# Tuning a minibinder against a bacterial flavodoxin domain

The target was a bacterial flavodoxin domain-containing protein, possibly just one domain of it. Its binding site was a cluster of loops with adjoining helices and strands, and the binder was a 94-residue miniprotein. Every structure and effect on binding described here was computed, not measured in an experiment.

Target sequence: MTTIHILFGTESGNAEMAADDIAEALQGQGFDTDITELSEADTSSLAEMELAVFVTSTYGEGSLPETAEPFHHTLITELPDLSNLHYAAFGLGDSGYETFNNGIETLRAALDRLGAQQIGETAKHDAASGESVTDVASTWAQTLMSLIPA

Starting binder: SRKDPARRVQKVIDDALDNGAEEDNVEEAVEDLKDILEENLELFGRNAKDFLAYVELLEEVKDDPEDAKIALNLVMRQMDEPMPFNRDRFERLR

Predicted complex (target, then binder):
């Protein structure tokens, strides 16, 4: 059984909370998961992953949170070959700002350029919606089942 | 780990909204949010000042449940995409 690697970047904790909720939903359906903060991930481990879920918020005027920024920097300087990687993406943001979900989109652009292939569509929690992060993340994680090869 | 204070903030906000944002519930939420912030200053990091500013806005408007609901939602929104405090966000939503 392939492990689903969940990697998160957070400023205030909501993206970590979402990653935790996603992991619990997937584990409840029989998948093996692990969770890693993006600042602690390395590119050699990433290049060997088959399936990952990236979860990140957006900070300030559209930047990545402090726990994700070093990972992105490493991606664009080391340029690892990610052609083995399939990934799903979940972004947190607020549509009241022009920079809505720029964090997850910045990360996706780097991953795609390095050969990774996204499964499904980018999920987004919009703080302006009033919806619970947990409800959105858990519900979305259940939709991933149909996209994951058995 | 930043997830534990984030979950506590979510619960405080959800409880206050579920109770209709009545003044007593909002007063309790303001106290709880300040406690969470003070206990976790390092984890809030560069969001700490602006988060507090939104909590203080909530305290300012606690006697009007409709204004308090807007402020409660703005505190929660600060957790997803931290931004410099901006009172105009509140005024536009009124």
């Amino acid at each position: 059984m392939t492990t689903i690697h969940i990697l998160f970047g957070t400023e205030s904790g909501n993206a970590e909370m979402a990653a935790d909720d996603i992991a619990e939903a997937l584990q409840g359906q029989g998948f093996d998961t692990d969770i890693t903060e993006l600042s602690e991930a390395d590119t050699s481990s990433l290049a060997e992953m088959e399936l990952a879920v990236f979860v990140t918020s957006t900070y300030g005027e559209g930047s990545l949170p402090e726990t994700a920024e070093p990972f992105h920097h490493t991606l664009i300087t080391e340029l690892p070959d990610l052609s083995n990687l399939h990934y799903a993406a979940f972004g947190l943001g607020d549509s009241g700002y022009e920079t809505f979900n720029n964090g997850i989109e910045t990360l996706r652009a780097a991953l795609d350029r390095l050969g990774a292939q996204q499964i499904g569509e980018t999920a987004k929690h919009d703080a302006a919606s009033g919806e619970s992060v947990t409800d959105v993340a858990s519900t979305w994680a259940q939709t991933l089942m149909s996209l994951i090869p058995a | 780990s930043r997830k534990d204070p984030a979950r506590r903030v979510q619960k405080v906000i959800d409880d206050a909204l579920d109770n209709g944002a009545e003044e007593d519930n909002v007063e309790e939420a303001v106290e709880d949010l300040k406690d969470i912030l003070e206990e976790n200053l390092e984890l809030f990091g560069r969001n700490a000042k602006d988060f507090l500013a939104y909590v203080e806005l909530l305290e300012e408007v606690k006697d009007d449940p409709e204004d308090a609901k807007i402020a409660l939602n703005l505190v929660m929104r600060q957790m997803d995409e931290p931004m410099p405090f901006n009172r105009d966000r509140f005024e536009r939503l009124r």

Each trial introduced mutations into the best design so far, called the template.

## The binder's N-terminus and arginine contacts

Trial 1 combined K3E and M83L. Binder Lys3 had formed a salt bridge with target Asp20 and lain against Glu16 and Met17, while binder Met83 rested on target Gly60 and Tyr97. The model indicated impaired binding, so the template stayed. No reliable pose emerged, although a glutamate facing acidic residues could plausibly have been repelled.

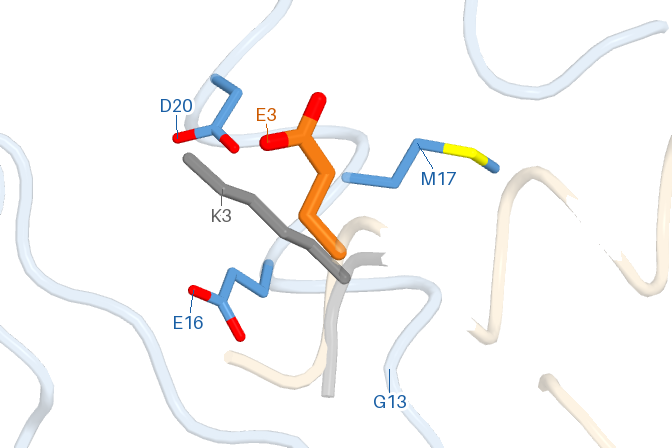
K3E near target Gly13, Glu16, Met17 and Asp20, with the old side chain gray, the new one orange and target residues blue. Dashes in these pictures mark polar contacts in a single prediction; the discussion ignores those that don't recur across predictions.

Trial 2 paired K3R, at that same lysine, with R77M. Binder Arg77 had bridged to target Asp94 and touched Ala127 and Ala128. In the prediction, the variant looked like a worse binder than the template and was dropped. Its placement was uncertain, leaving open whether the bulkier cation at position 3 or the nonpolar residue at 77 was responsible.

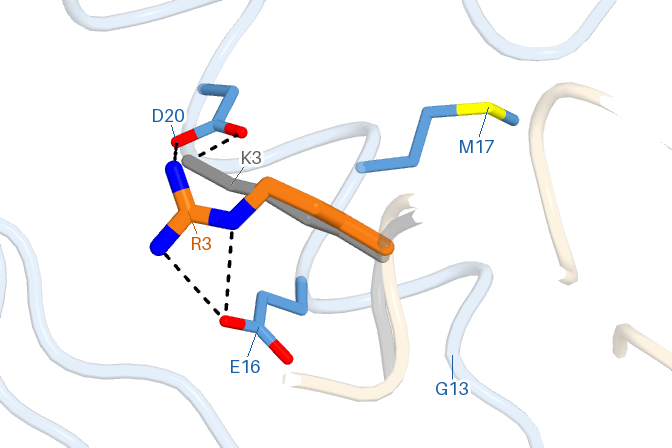
K3R with target Gly13, Glu16, Met17 and Asp20.

Trial 3 introduced R2E and E81D. Binder Arg2 had hydrogen-bonded to the target backbone at Thr10 and Glu11 and paired with Glu66. Binder Glu81 had sat among target Thr58, Gly93 and Tyr97, bonding to Thr99 and the Asp94 backbone. The predicted call was little change in binding, and the template stayed. The geometry was unresolved, but tolerance of a charge reversal hinted that position 2 need not be positive.

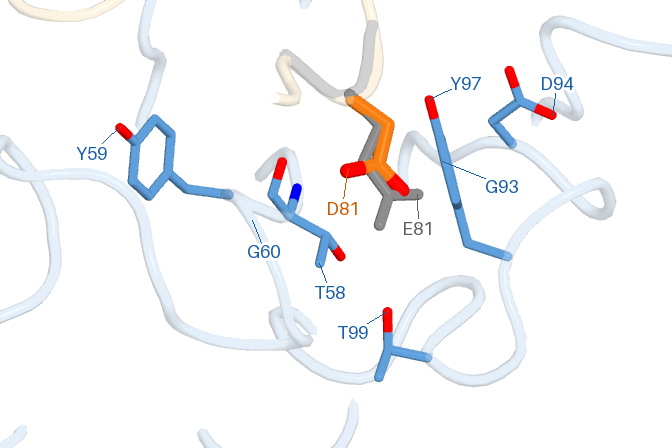
E81D with target Thr58, Gly93, Asp94, Tyr97 and Thr99.

Trial 4 changed the same arginine alone, with R2K. The binder was predicted to engage the target about as readily as before, and the mutation was not kept. Lysine retained hydrogen bonds to target Glu16 and the Glu11 backbone. It gave up Thr10 and Glu66 for contact with target Ser12 and Gly13, apparently an even trade.

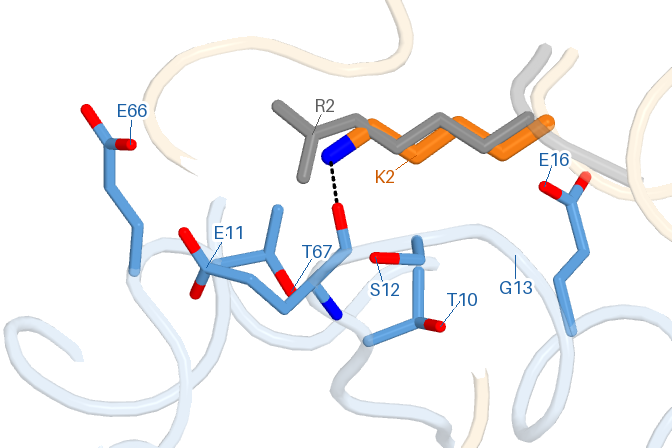
R2K with target Thr10, Glu11, Ser12, Gly13, Glu16 and Glu66.

Trial 5 made S1G and L43Q. Binder Ser1 had hydrogen-bonded to target Glu16, whereas binder Leu43 only grazed target Glu11. With these mutations, binding was expected to be poorer, and both were discarded. There was no dependable pose to inspect. Losing the serine hydroxyl or making a hydrophobic loop position polar could each have contributed.

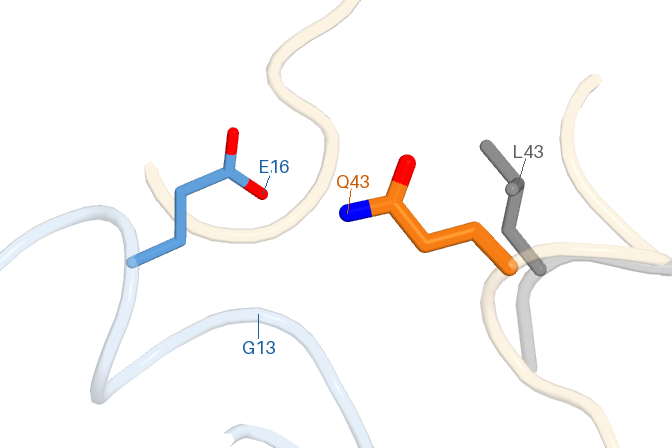
L43Q with target Gly13 and Glu16.

Trial 6 tested R77H and R89H. Both binder arginines had formed salt bridges with target Asp94, and Arg89 also lay against and hydrogen-bonded to target Tyr97. Carrying the histidines, the binder formed a modelled interaction that roughly matched the template's, so the template stayed. Binder His77 hydrogen-bonded to target Asp94, and binder His89 to target Tyr97. These polar contacts may have stood in for the salt bridges.

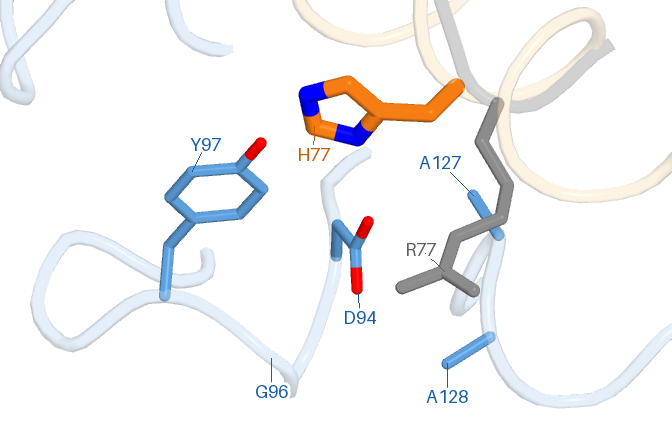
R77H with target Asp94, Gly96, Tyr97, Ala127 and Ala128.

## The binder's loops and the end of helix 4

Trial 7 made M83R alone, replacing the loop methionine that rested on target Gly60 and Tyr97. The model returned improved binding, and this variant became the template. Arginine preserved that packing and added hydrogen bonds to target Thr99 and the Gly60 backbone. Its long stem probably did the methionine's job while its tip reached polar partners.

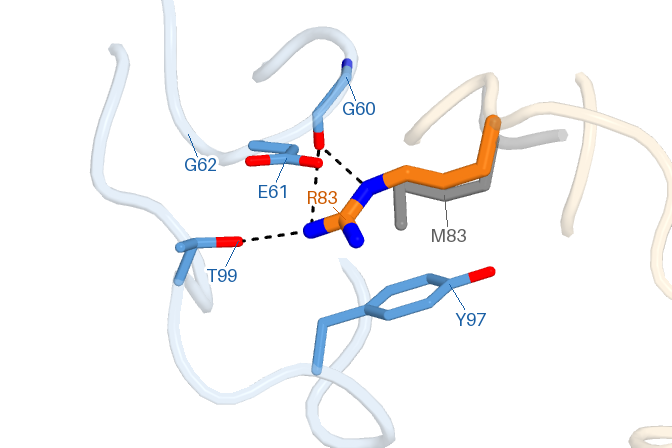
M83R with target Gly60, Glu61, Gly62, Tyr97 and Thr99.

Trial 8 combined D80S and E81D. Binder Asp80 had hydrogen-bonded to target Asn14 and His125 and touched Ala127, while binder Glu81 bonded to target Thr99 and the Asp94 backbone. The variant looked like a far better binder in the prediction, and both mutations were carried forward.

Binder Ser80 kept the bond to target Asn14 and met Leu92. Binder Asp81 lost target Thr99 but kept the backbone bond and nestled against Thr58, Gly93, Asp94 and Tyr97. Shorter side chains and less negative charge may have suited this acidic surface, though neither mutation was tested alone.

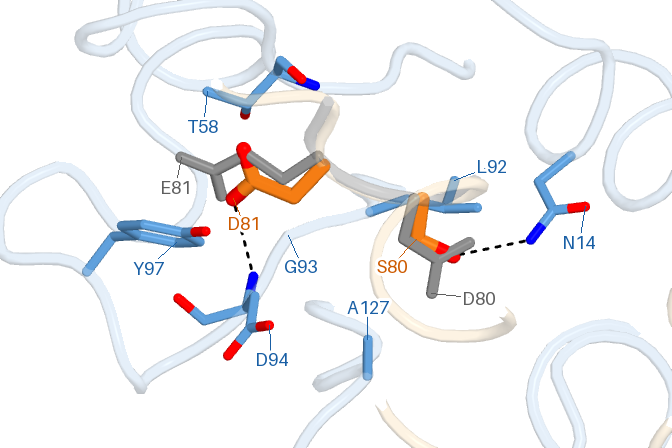
D80S and E81D with target Asn14, Thr58, Leu92, Gly93, Asp94 and Tyr97.

Trial 9 introduced F44L and V75L. Binder Phe44 had only brushed target Glu11 and Ser12, and binder Val75 had no consistent target contact. The predicted call was enhanced binding, so both joined the template. Neither leucine held a steady contact, but binder Arg2 and Arg46 picked up salt bridges with target Glu66 and Glu69, respectively. That suggested an indirect effect on how the binder settled.

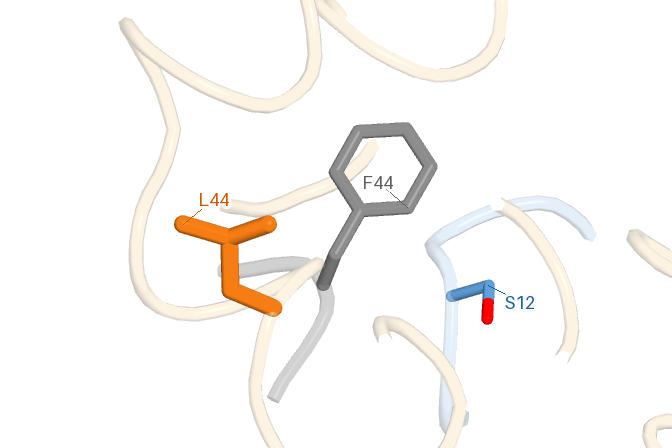
F44L with target Ser12.

## The contact faces of binder helices 1, 4 and 5

Trial 10 made A6F and R77V. Binder Ala6 had sat against target Gly13, and binder Arg77 still paired with target Asp94. The binder was predicted to engage the target far less readily, and the pair was rejected. It could not be placed with confidence. A phenyl ring may have crowded the close approach to Gly13, and valine offered Asp94 no polar partner.

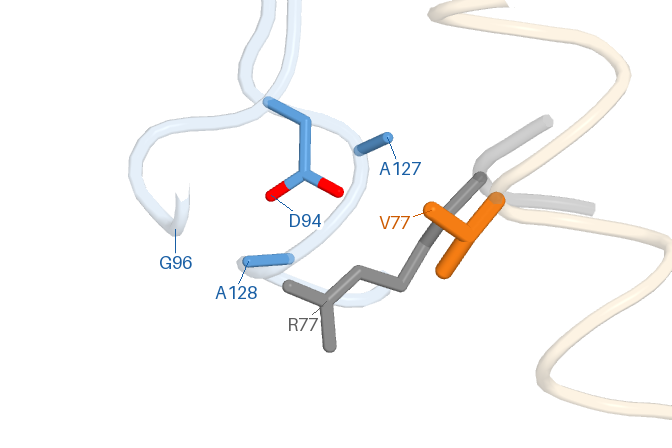
R77V with target Asp94, Gly96, Ala127 and Ala128.

Trial 11 paired R2M with L43Q. Binder Arg2 had contacted target Thr10, Glu11, Glu16 and Glu66, while binder Leu43 skimmed target Glu11 and Ser12. With these mutations, binding was expected to be much poorer, and the template stayed.

Binder Met2 touched target Ser12 and kept its backbone bond to Glu16, but lost the other polar contacts. Binder Gln43 made no lasting contact, and binder Arg46 lost its bridge to target Glu69. Since R2E had been tolerated earlier, lost charge was a less convincing explanation than lost polarity or a disturbed loop.

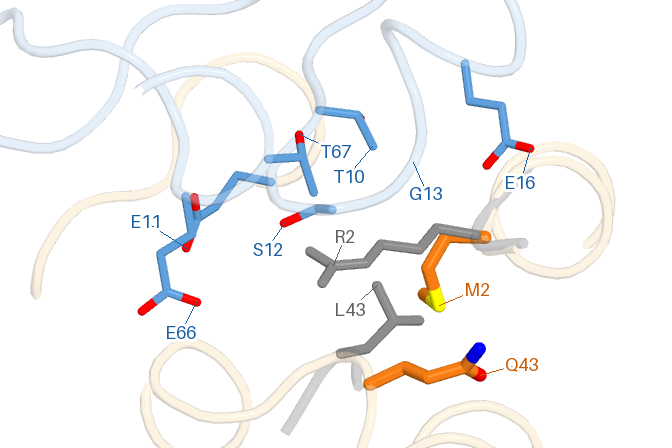
R2M and L43Q with target Thr10, Glu11, Ser12, Glu16 and Glu66.

Trial 12 tested K3Q and R89I, replacing the binder's salt-bridge partners for target Asp20 and Asp94, respectively. The model indicated severely impaired binding, and neither was kept. Binder Gln3 retained the lysine's packing without its ion pair. Binder Ile89 still touched target Tyr97, but without the hydrogen bond or the Asp94 bridge. Packing alone apparently could not replace the polar interactions at one or both sites.

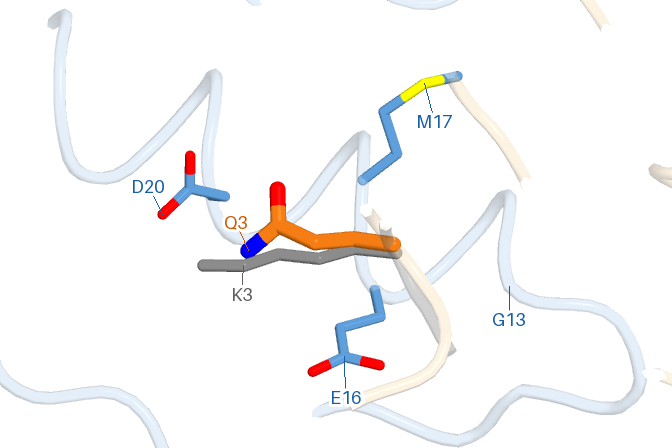
K3Q with target Gly13, Glu16, Met17 and Asp20.

Trial 13 combined R7Q and Q10M. Binder Arg7 had lain across target Met17 and bridged to Asp20 and Asp21, while binder Gln10 lightly touched target Met17 and Ser132. The model again gave greatly impaired binding, leaving the template unchanged. Binder Gln7 kept only the Met17 contact, and binder Met10 scarcely reached target Asn14. Binder Ser1 and Arg2 also lost hydrogen bonds, so removing the salt bridges may have loosened the start of helix 1.

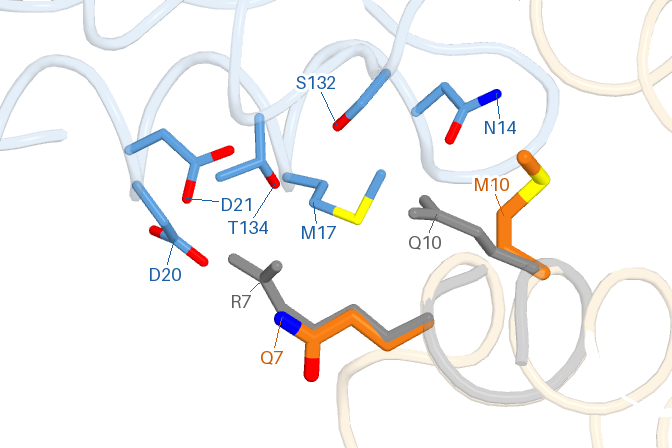
R7Q and Q10M with target Asn14, Met17, Asp20, Asp21 and Ser132.

Trial 14 made R77K and R89Q at the binder arginines flanking target Asp94. The variant looked like a far worse binder in the prediction and was set aside. No trustworthy pose was available to explain why. Because histidines had been tolerated here on an earlier template, side-chain shape and hydrogen-bond geometry may have mattered more than charge alone.

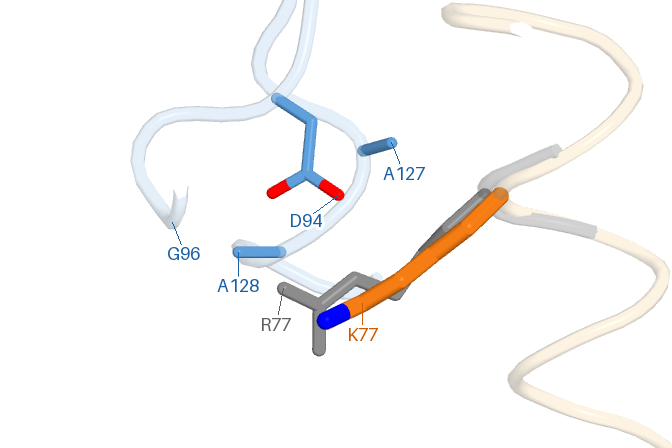
R77K with target Asp94, Gly96, Ala127 and Ala128.

## The loop before binder helix 3 and the surrounding interface

Trial 15 introduced L41P and N73D, at binder positions with no persistent target contact. The predicted call was enhanced binding, and both entered the template. Neither new residue engaged the target steadily, and only packing around binder Arg2 and Lys3 shifted, so the contacts did not explain the gain. Proline might have stiffened the loop, but its effect was not isolated.

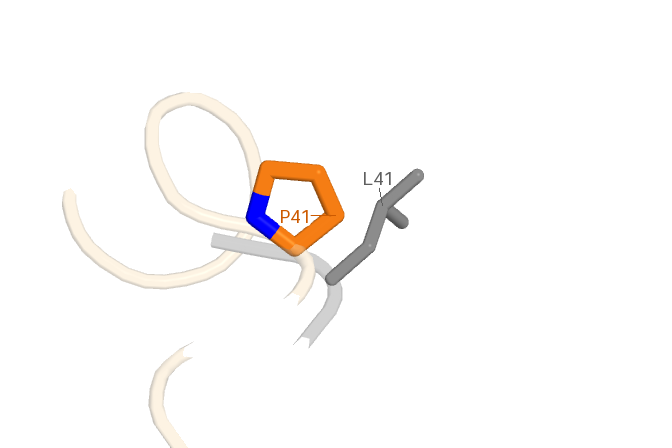
L41P, with no target residue close enough to be drawn.

Trial 16 tested K3L and R7W. Binder Lys3 had paired with target Asp20, and binder Arg7 with target Asp20 and Asp21, also bonding to Thr134 and the Met17 backbone. The binder was predicted to engage the target much less readily, so both were discarded. Binder Leu3 had no stable contact, and Trp7 merely rested on target Met17. Binder Asp4 now sat near target Asp20, suggesting that attraction had given way to repulsion.

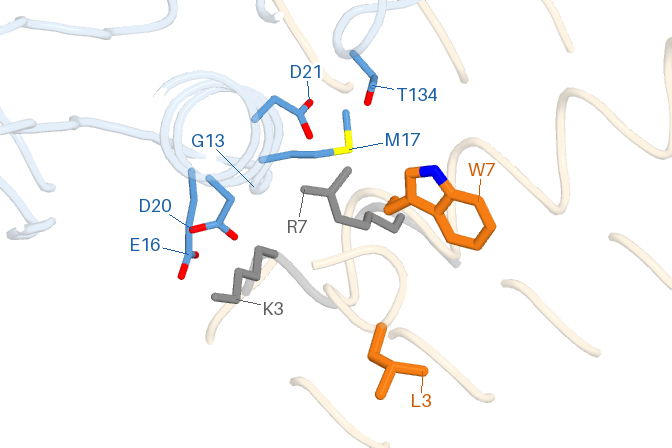
R7W and K3L with target Glu16, Met17, Asp20, Asp21 and Thr134.

Trial 17 paired L43H with P82L. Binder Leu43 had made only glancing contact with target Glu11 through Gly13. Binder Pro82 had sat against target Glu11 and Tyr59, sharing a backbone hydrogen bond with Gly60. With these mutations, binding was expected to be far poorer, and the template stayed.

Binder Leu82 reproduced the proline's contacts and His43 remained peripheral, so local contacts explained little. Losing proline's rigidity or the hydrophobic residue at 43 may have unsettled the loops.

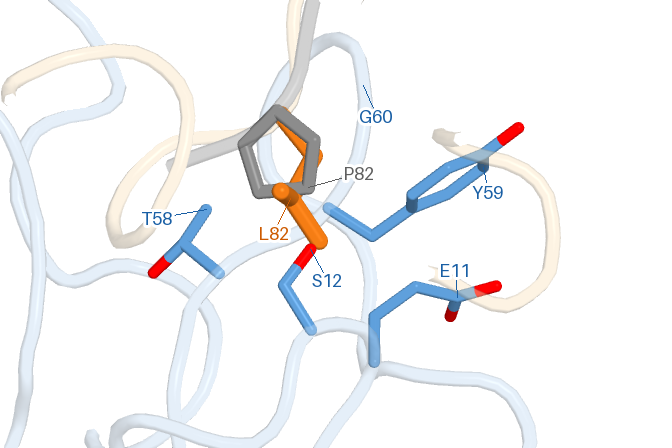
P82L with target Glu11, Ser12, Thr58, Tyr59 and Gly60.

Trial 18 made L44F, restoring the original residue where binder Leu44 now hydrogen-bonded through its backbone to target Ser12. Carrying phenylalanine, the binder formed a far weaker modelled interaction than the template, so leucine stayed. Phe44 touched Ser12 without that bond, and binder Arg46 lost its packing and backbone bond with target Glu11 and its bridge to Glu69. This single mutation showed that position 44 mattered, probably because the larger ring displaced the loop.

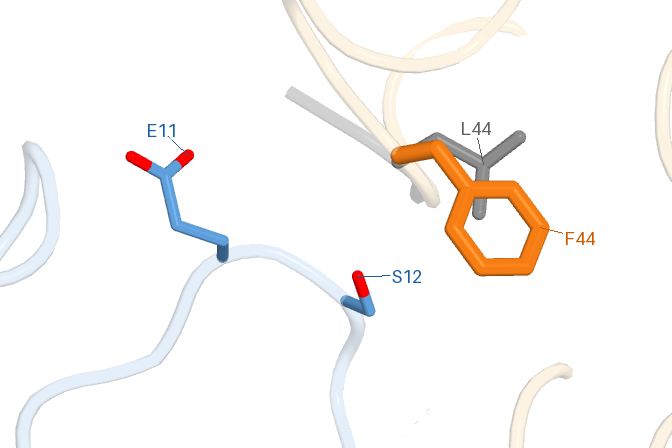
L44F with target Glu11 and Ser12.

## The whole interface

The best design carried L41P, F44L, N73D, V75L, D80S, E81D and M83R. It was predicted to bind far better than the starting binder, with a confidently modelled interface.

Final binder: SRKDPARRVQKVIDDALDNGAEEDNVEEAVEDLKDILEENPELLGRNAKDFLAYVELLEEVKDDPEDAKIALDLLMRQMSDPRPFNRDRFERLR

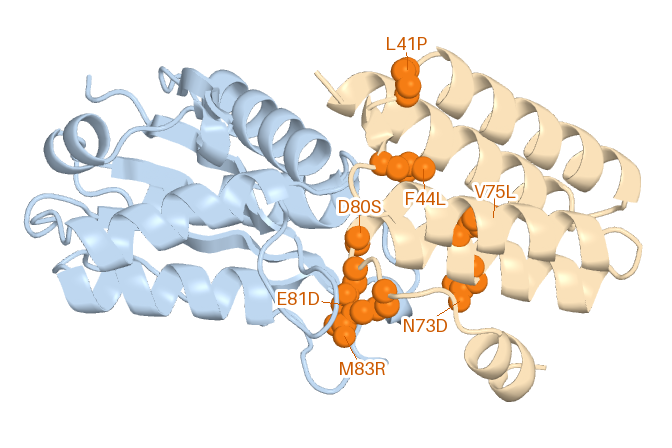
The final complex, with the target pale blue, the binder pale orange and side chains that differ from the start as orange spheres.

On binder helix 1, the predictions favored Lys3 and Arg7 facing target Asp20 and Asp21, with a small Ala6 against target Gly13. Position 2 tolerated lysine and, less certainly, glutamate. Near target Asp94 and Tyr97, they favored hydrogen-bonding side chains at binder positions 77 and 89: arginines were retained and histidines tolerated, but a lysine and glutamine pair fared badly.

At the end of helix 4 and beyond, they favored compact Ser80 and Asp81, followed by Pro82 and a long hydrogen-bond donor, Arg83, reaching target Gly60 and Thr99. In the loop before helix 3, they favored Leu43 and Leu44, with Arg46 engaging target Glu11 and Glu69. Arg83 and Leu44 had the cleanest support, since most other preferences came from paired mutations.

The predictions argued against acidic or uncharged residues at binder positions 3 and 7, aromatic bulk at 6 and 44, polar replacements at 43, and purely hydrophobic side chains at 77 and 89.